# An antibody Fv against a DUF2750 domain-containing protein

The surface covered by this Fv was largely helical, with acidic side chains set among leucines and a tryptophan, and it took in both ends of the target chain. The target was a DUF2750 domain-containing protein from Gammaproteobacteria. All structures and binding effects described here were inferred by computation, not measured.

Target sequence: MTYKLNDKQFESIQKLADHERYDYFLKKVADWEEIWSLHSPEGWVELSSSDGEECLPIWPHPDFAKAWAVDDWSDCQPKAITLEVWLERWTPGLERDNTMLAVFPVDEEEGLVVAPSELKEAILGELEQG

Starting Fv: VH: QVQLQESGPGLVKPSETLSLTCTVSGFNITYNHLHWVRQAPGKGLEWLGVIGYNGSTHYNTPFTSRLTISVDTSKNQFSLKLSSVTAADTAVYYCARREQIRLGHWGQGTLVTVSS VL: EIVLTQSPDFQSVTPKEKVTITCRASQSIDSNLHWYQQKPDQSPKLLIKHASELESGIPSRFSGSGSGTDFTLTINSLEAEDAATYYCQQKDNHRLTFGQGTKLEIK

A model of the two together, with the target as the first chain:
Amino acid sequence: MTYKLNDKQFESIQKLADHERYDYFLKKVADWEEIWSLHSPEGWVELSSSDGEECLPIWPHPDFAKAWAVDDWSDCQPKAITLEVWLERWTPGLERDNTMLAVFPVDEEEGLVVAPSELKEAILGELEQG
Amino acid sequence: QVQLQESGPGLVKPSETLSLTCTVSGFNITYNHLHWVRQAPGKGLEWLGVIGYNGSTHYNTPFTSRLTISVDTSKNQFSLKLSSVTAADTAVYYCARREQIRLGHWGQGTLVTVSS
Amino acid sequence: EIVLTQSPDFQSVTPKEKVTITCRASQSIDSNLHWYQQKPDQSPKLLIKHASELESGIPSRFSGSGSGTDFTLTINSLEAEDAATYYCQQKDNHRLTFGQGTKLEIK
Repeated sequence: MTYKLNDKQFESIQKLADHERYDYFLKKVADWEEIWSLHSPEGWVELSSSDGEECLPIWPHPDFAKAWAVDDWSDCQPKAITLEVWLERWTPGLERDNTMLAVFPVDEEEGLVVAPSELKEAILGELEQG
Repeated sequence: QVQLQESGPGLVKPSETLSLTCTVSGFNITYNHLHWVRQAPGKGLEWLGVIGYNGSTHYNTPFTSRLTISVDTSKNQFSLKLSSVTAADTAVYYCARREQIRLGHWGQGTLVTVSS
Repeated sequence: EIVLTQSPDFQSVTPKEKVTITCRASQSIDSNLHWYQQKPDQSPKLLIKHASELESGIPSRFSGSGSGTDFTLTINSLEAEDAATYYCQQKDNHRLTFGQGTKLEIK
């Protein structure tokens, strides 16, 4: 179960700049302890960044992931990873695979692209502040 | 399965330090926020504080000078110390785990009486 | 700091009747309000999360509603086992706040 997101919030958050969506992502993940990506029968969706890096797209809420999943991605479904599993298992795995993270893509905007260890440090920083 | 269990002395003398331990299982203590809540006899629930990631703590305002919450990950335990206790600190003390924005799992509680 | 005020503090109730308990927040908390039941000599038990979602295993006679500042817990057709104290709760950053409690006793 994740936080409730009404239509007005949905539209306004998607219009935020990349850094603002990144800050929003950190806040929601720290509170709700879930990270969302897209999954198909073939596995987790991976993208290429504008710099040619392999990226996993991630969102703070399934509605944002679903809204992004159009055209070639229309058969993908949002799938959650718990924060504990993310920090313990996913972060090290993504680093070994040299997979970057595209944080909160919207339409053609890929969002900030960060290393898994960078995202982990940012989430831990959010969890510590109050 | 997630479990929390409070333990410690049931009787503490005034002016001394109340010390309790919560032993946890079924989850990784490092990646969780852990709370103490108390309830004086016949009264409501009072949030005391929380310890979270990297040992960060947040205490309810009346307790900031007297309360220490700490964690020992090697023992799957977290602890409460409340200094300079009075009869007003007599209560059932609960430990609980945060699940998103609520407390989803609670210990059974332990009564601490402050008396001479 | 967000204050939660419950009403009433105490209510004597008759089995099979509808019971309504309210919780008012001092400022908007959207739908981020949770209800707990505490029976005598037991720890609190989560009943309703996010204002209106029943926790697994909770009887359907319990329901919750509201958003913003005004929230309601409803027991439709009260049973004797529902005699307990009920608390609302919210989280603001790391700080938790409970309402003062509403005690229900059976006539």

Numbering is sequential along each chain. Binder residues carry the label VH or VL, and unlabelled residues belong to the target. Each mutant was made from, and compared with, the best design so far, called the template.

## VH N54R and VL E53T

VH Asn54, in CDR-H2, hydrogen-bonded to Glu128, while VL Glu53, in CDR-L2, lay against Met1. With both replaced, predicted binding was stronger, and the mutant became the template. VH Arg54 formed salt bridges with Glu121 and Glu128 and rested on Leu124, while VL Thr53 stayed against Met1. A long cation plausibly suited this acidic helix, although neither replacement was tested alone.

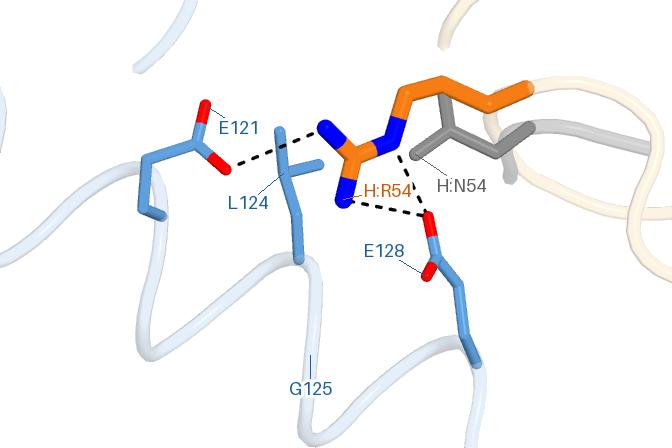
VH N54R near Glu121, Leu124 and Glu128, with the old side chain gray, the new one orange and target residues blue. Throughout, dashed lines are the polar contacts of just the one model drawn; a bond that most other predictions lack is treated as absent in the text.

## VH H33L and VH Y53L

VH His33, in CDR-H1, touched Leu127, and VH Tyr53, in CDR-H2, spanned Leu87, Leu124 and Leu127. The mutant came out behind in the prediction. VH Leu33 only grazed Leu127, and VH Leu53 no longer reached Leu87. Exchanging both rings may have loosened the fit, even though leucine matched the patch in hydrophobicity.

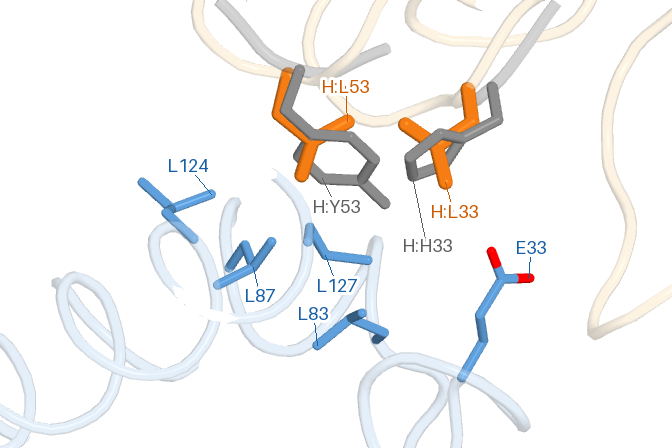
VH H33L and Y53L beside Leu87, Leu124 and Leu127.

## VH R54E and VH Q100Y

VH Arg54 bridged two glutamates. VH Gln100, in CDR-H3, lay on Trp32, hydrogen-bonded to the backbone of Met1 and Trp32, and bonded to Glu33 through its own backbone. The pair of replacements was predicted to be strongly deleterious. No reliable pose emerged, so charge repulsion at VH 54 and loss of the glutamine's bonds remained conjectures.

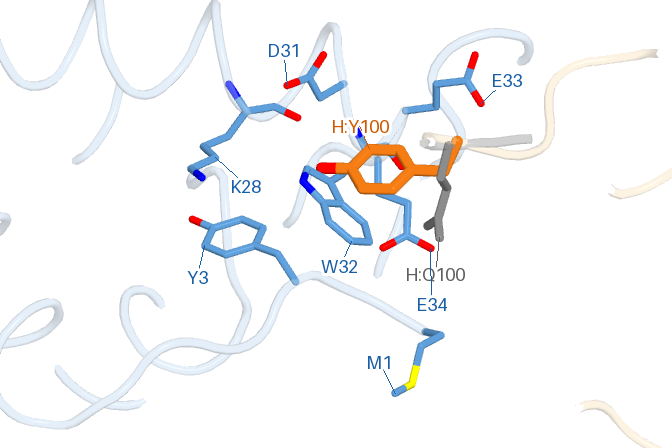
VH Q100Y, laid onto the template's pose, near Met1, Trp32 and Glu33.

## VH F27R and VH R54E

VH Phe27, in CDR-H1, only brushed Glu84, whereas VH Arg54 paired with Glu121 and Glu128. By the model, this mutant was far less likely to bind, and its position on the target was uncertain. A second large loss involving VH Glu54 suggested repulsion by the acidic helix, though another replacement accompanied it each time.

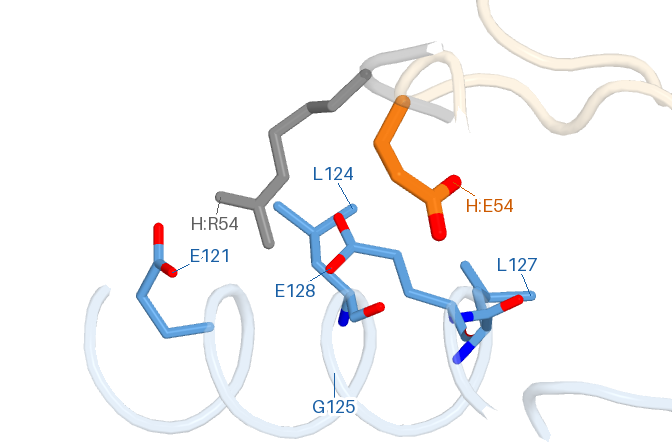
VH R54E, superposed on the template's pose, near Glu121 and Glu128.

## VL S31D

VL Ser31, in CDR-L1, rested against Lys4. Aspartate here made predicted binding weaker. It touched Lys4 without forming a salt bridge, and contacts from VH Arg98 to Asp31 and from VL Asn93 to Gly130 disappeared. The carboxylate may have paid the cost of shedding water without gaining an ion pair.

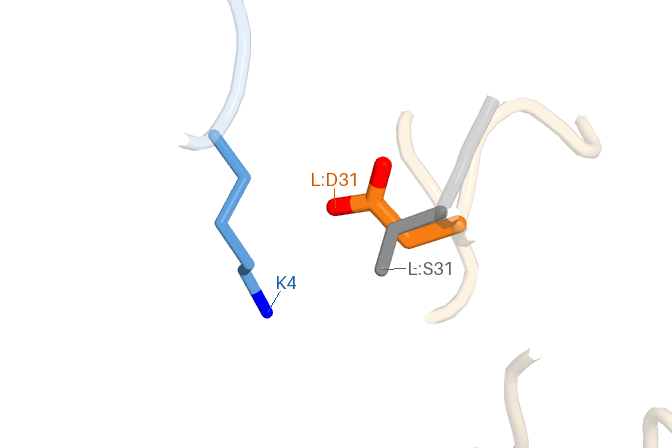
VL S31D beside Lys4.

## VH Y53R and VH R54N

VH Tyr53 covered three leucines, next to the salt bridges of VH Arg54. Moving the arginine back one position and restoring the starting asparagine left the mutant far behind in the prediction. The complex could not be modelled reliably. A positive charge probably served poorly when it faced leucines instead of glutamates.

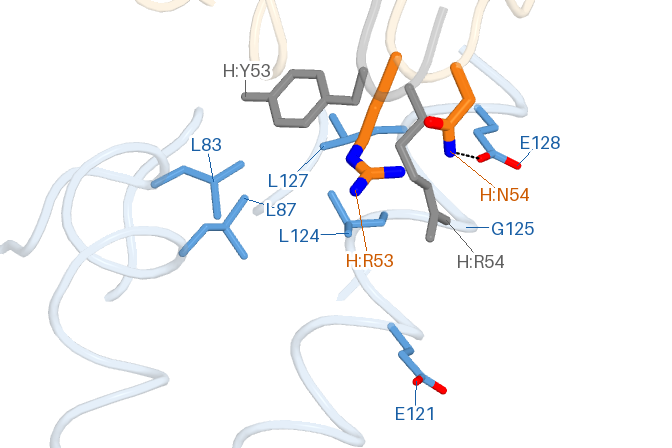
VH Y53R and R54N near Leu87, Glu121, Leu124, Leu127 and Glu128.

## VH H58Y and VL D30M

VH His58, in CDR-H2, hydrogen-bonded to the backbone of Glu128, and VL Asp30, in CDR-L1, scarcely reached Gln9. Predicted binding was much weaker after their replacement. Tyrosine may have been too large to keep the histidine's bond, but there was no trustworthy pose to support that reading.

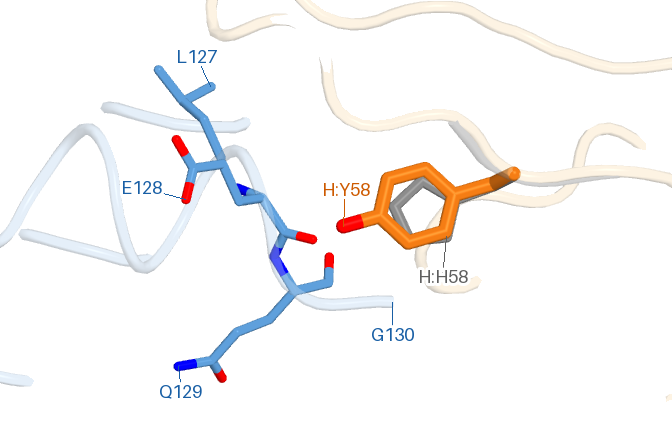
VH H58Y, placed in the template's pose, beside Leu127 through Gly130.

## VH Y53Q and VH R54L

In the template, VH Tyr53 met the leucine patch and VH Arg54 the adjoining glutamates. These replacements were predicted to be deleterious. VH Gln53 retained Leu124 and Leu127, while VH Leu54 touched Leu124 and Glu128, bonding to the latter through its backbone. New hydrogen bonds elsewhere apparently did not make up for the lost salt bridges.

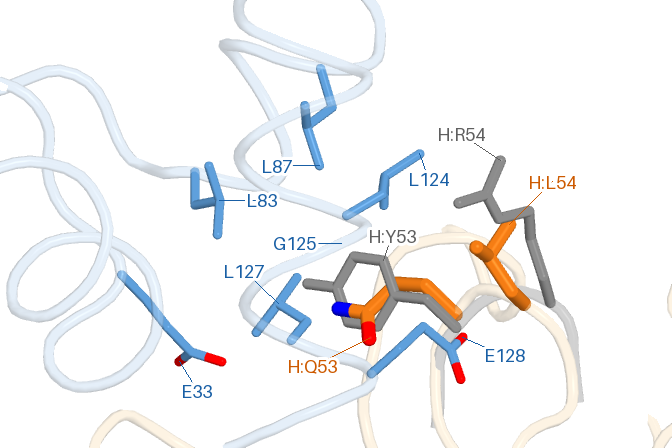
VH Y53Q and R54L near Leu124, Leu127 and Glu128.

## VH H33M and VL N93G

VH His33 contacted Leu127, and VL Asn93, in CDR-L3, lay against Gly130 and hydrogen-bonded to its backbone. The combination was predicted to be about neutral, and the template was retained. VH Met33 hardly met Leu127, and VL Gly93 had no lasting contact. Either the old contacts contributed little or the two effects cancelled.

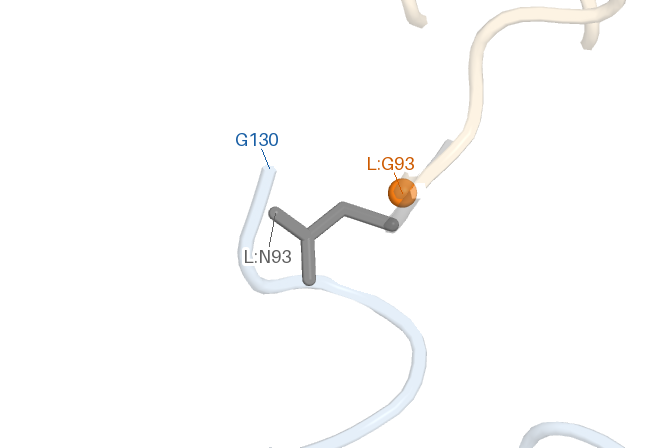
VL N93G beside Gly130.

## VH N28R and VH Y53L

VH Asn28, in CDR-H1, hydrogen-bonded to Glu88 and, through its backbone, to Glu84, while VH Tyr53 lay across the leucines. The model made this mutant much less likely to bind. VH Arg28 formed a salt bridge with Glu88 but lost the Glu84 bond, and VH Leu53 kept only Leu127. The new ion pair seemingly could not offset the poorer fit.

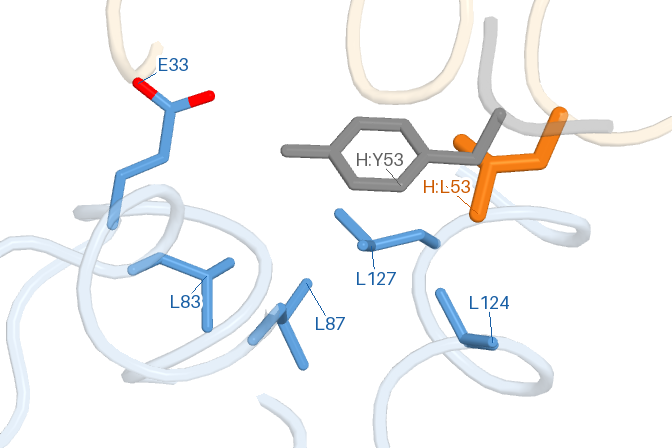
VH Y53L facing Leu87, Leu124 and Leu127.

## VL S52D and VL N93G

VL Ser52, in CDR-L2, hydrogen-bonded to Lys4, and VL Asn93 to the Gly130 backbone. This mutant came out ahead in the prediction, and both replacements were carried forward. VL Asp52 formed a salt bridge with Lys4, which VL Asp31 had not, while VL Gly93 again held no steady contact. The ion pair was a plausible cause, although the aspartate was never tested alone.

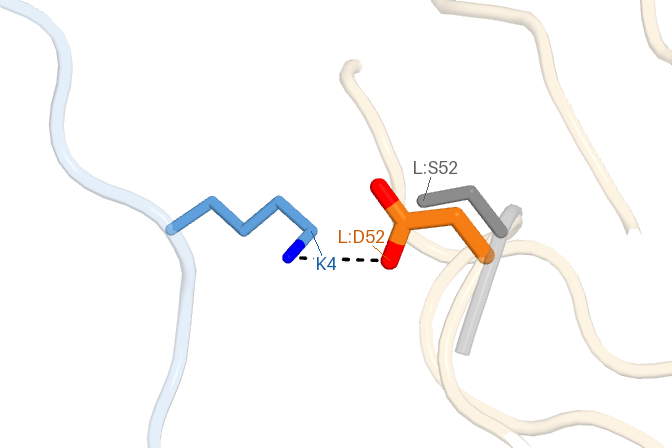
VL S52D next to Lys4.

## VL H94N

VL His94, in CDR-L3, hydrogen-bonded to the backbone of Leu127 and Gln129 and leaned on Gly130. Asparagine was predicted to be beneficial and entered the template. It kept both bonds while giving up Gly130, which now met VH His58, and VH His33 gained a bond to the Leu127 backbone. The smaller amide probably let the target's C-terminus settle better against VH.

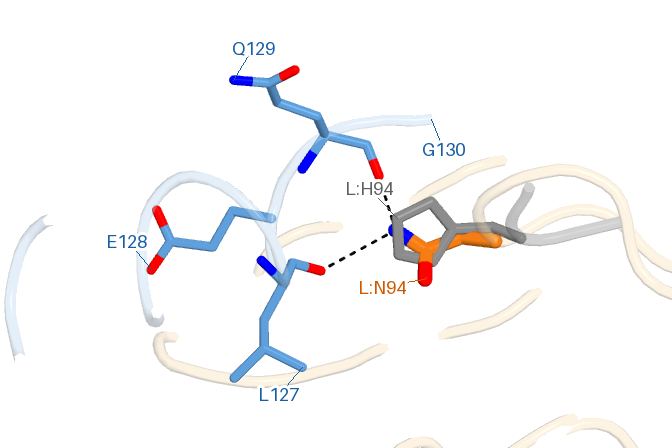
VL H94N alongside Leu127, Gln129 and Gly130.

## VH Y31I and VH Q100E

VH Tyr31, in CDR-H1, covered Glu84, Leu87 and Glu88, and VH Gln100 bonded to the backbone of Met1 and Trp32. Predicted binding became far weaker. VH Ile31 lost Leu87, while VH Glu100 lost both of those bonds and sat close to Glu34. A carboxylate cannot donate hydrogen bonds as an amide does, and repulsion likely added to the cost.

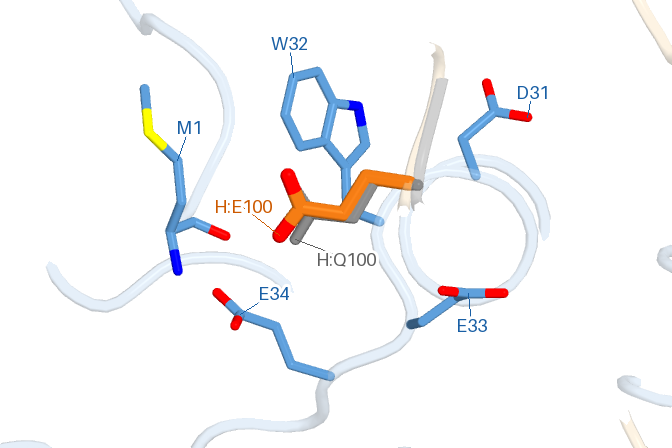
VH Q100E near Met1, Trp32 and Glu34.

## VH Y53V and VH I101G

VH Tyr53 still spanned three leucines, and VH Ile101, in CDR-H3, touched Asp31 and Trp32. By the model, the mutant was more likely to bind, and it became the template. VH Val53 contacted Leu124, Leu127 and Glu128, VH Gly101 made no persistent contact, and VH Asn28 gained bonds to Glu84 and Glu88.

Smaller side chains may have let the loops reseat, but the contacts did not clearly explain the gain. Valine also gave up Leu87, so that loss alone could hardly account for the earlier results at VH 53.

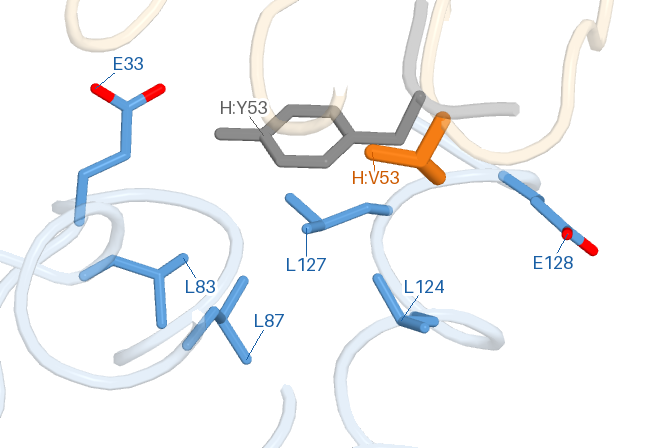
VH Y53V near Leu87, Leu124, Leu127 and Glu128.

## VH E99W and VH Q100W

VH Glu99, in CDR-H3, made only glancing contact with Glu33, while VH Gln100 held Met1 and Trp32. Two tryptophans here were predicted to be highly deleterious. No dependable pose was found, but the rings may have crowded the loop while displacing the glutamine's hydrogen bonds.

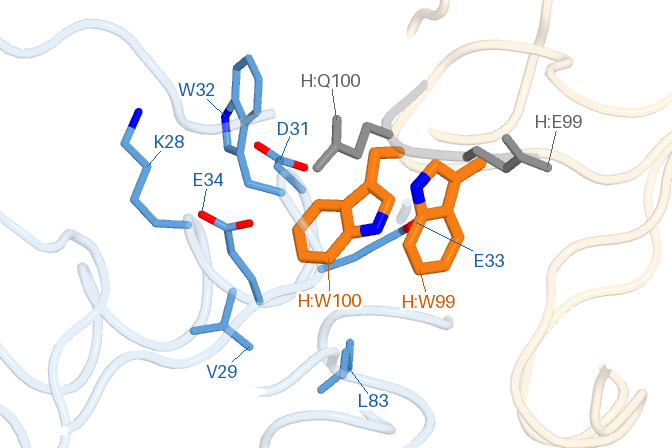
VH E99W and Q100W, overlaid on the template's pose, near Asp31, Trp32 and Glu33.

## VH H33W and VH R54K

VH His33 touched Leu127 and bonded to its backbone, and VH Arg54 engaged both Glu121 and Glu128. In the prediction, the mutant fell far behind. VH Trp33 reached Leu83, Leu87, Leu124 and Leu127 but lost the backbone bond, and VH Lys54 paired only with Glu121. The pose shifted, and VH Asn28 let go of Glu84. The extra hydrophobic contact seemed to come at the expense of the surrounding polar network.

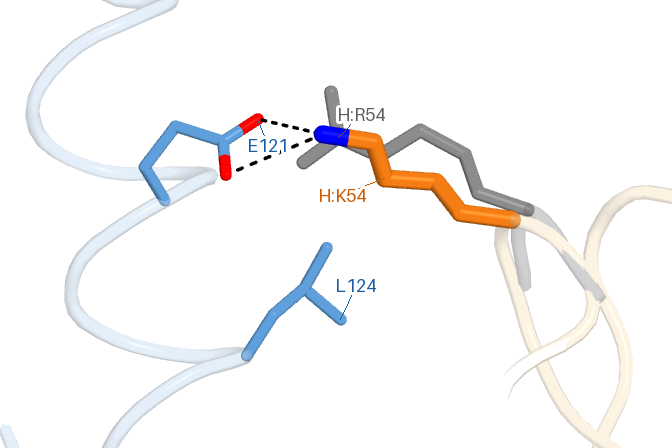
VH R54K near Glu121 and Leu124, with the template laid onto the mutant's pose.

## The resulting Fv and the target's preferences

The best design carried VH Y53V, N54R and I101G with VL S52D, E53T, N93G and H94N. Its predicted binding was far stronger than that of the starting Fv, and its interface was modelled with confidence.

Final Fv: VH: QVQLQESGPGLVKPSETLSLTCTVSGFNITYNHLHWVRQAPGKGLEWLGVIGVRGSTHYNTPFTSRLTISVDTSKNQFSLKLSSVTAADTAVYYCARREQGRLGHWGQGTLVTVSS VL: EIVLTQSPDFQSVTPKEKVTITCRASQSIDSNLHWYQQKPDQSPKLLIKHADTLESGIPSRFSGSGSGTDFTLTINSLEAEDAATYYCQQKDGNRLTFGQGTKLEIK

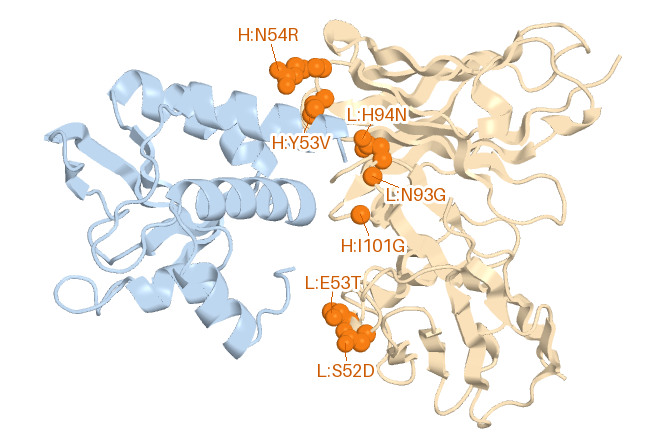
The whole final complex, with the target pale blue, the binder pale orange and side chains that differ from the start as orange spheres.

The predictions favored designs with precisely placed charges: arginine at VH 54 between Glu121 and Glu128, and aspartate at VL 52 against Lys4. They also favored hydrogen-bond donors facing the target's backbone, namely VH Gln100 at Met1 and Trp32, VH His33 at Leu127, and the compact VL Asn94, which in the final model bonded to Glu128.

On the helices, valine at VH 53 sufficed for Leu124 and Leu127, VH Tyr31 covered Leu87, Glu88 and Lys120, and VH Asn28 bonded to Glu84 and Glu88. Glycine was tolerated at VH 101 and VL 93.

The predictions disfavored mutants with an acid at VH 54, VH 100 or VL 31, a larger aromatic side chain at VH 33, VH 58 or VH 100, or leucine, glutamine or arginine at VH 53. Most replacements came in pairs, so these preferences were firmer for the combinations than for any single residue.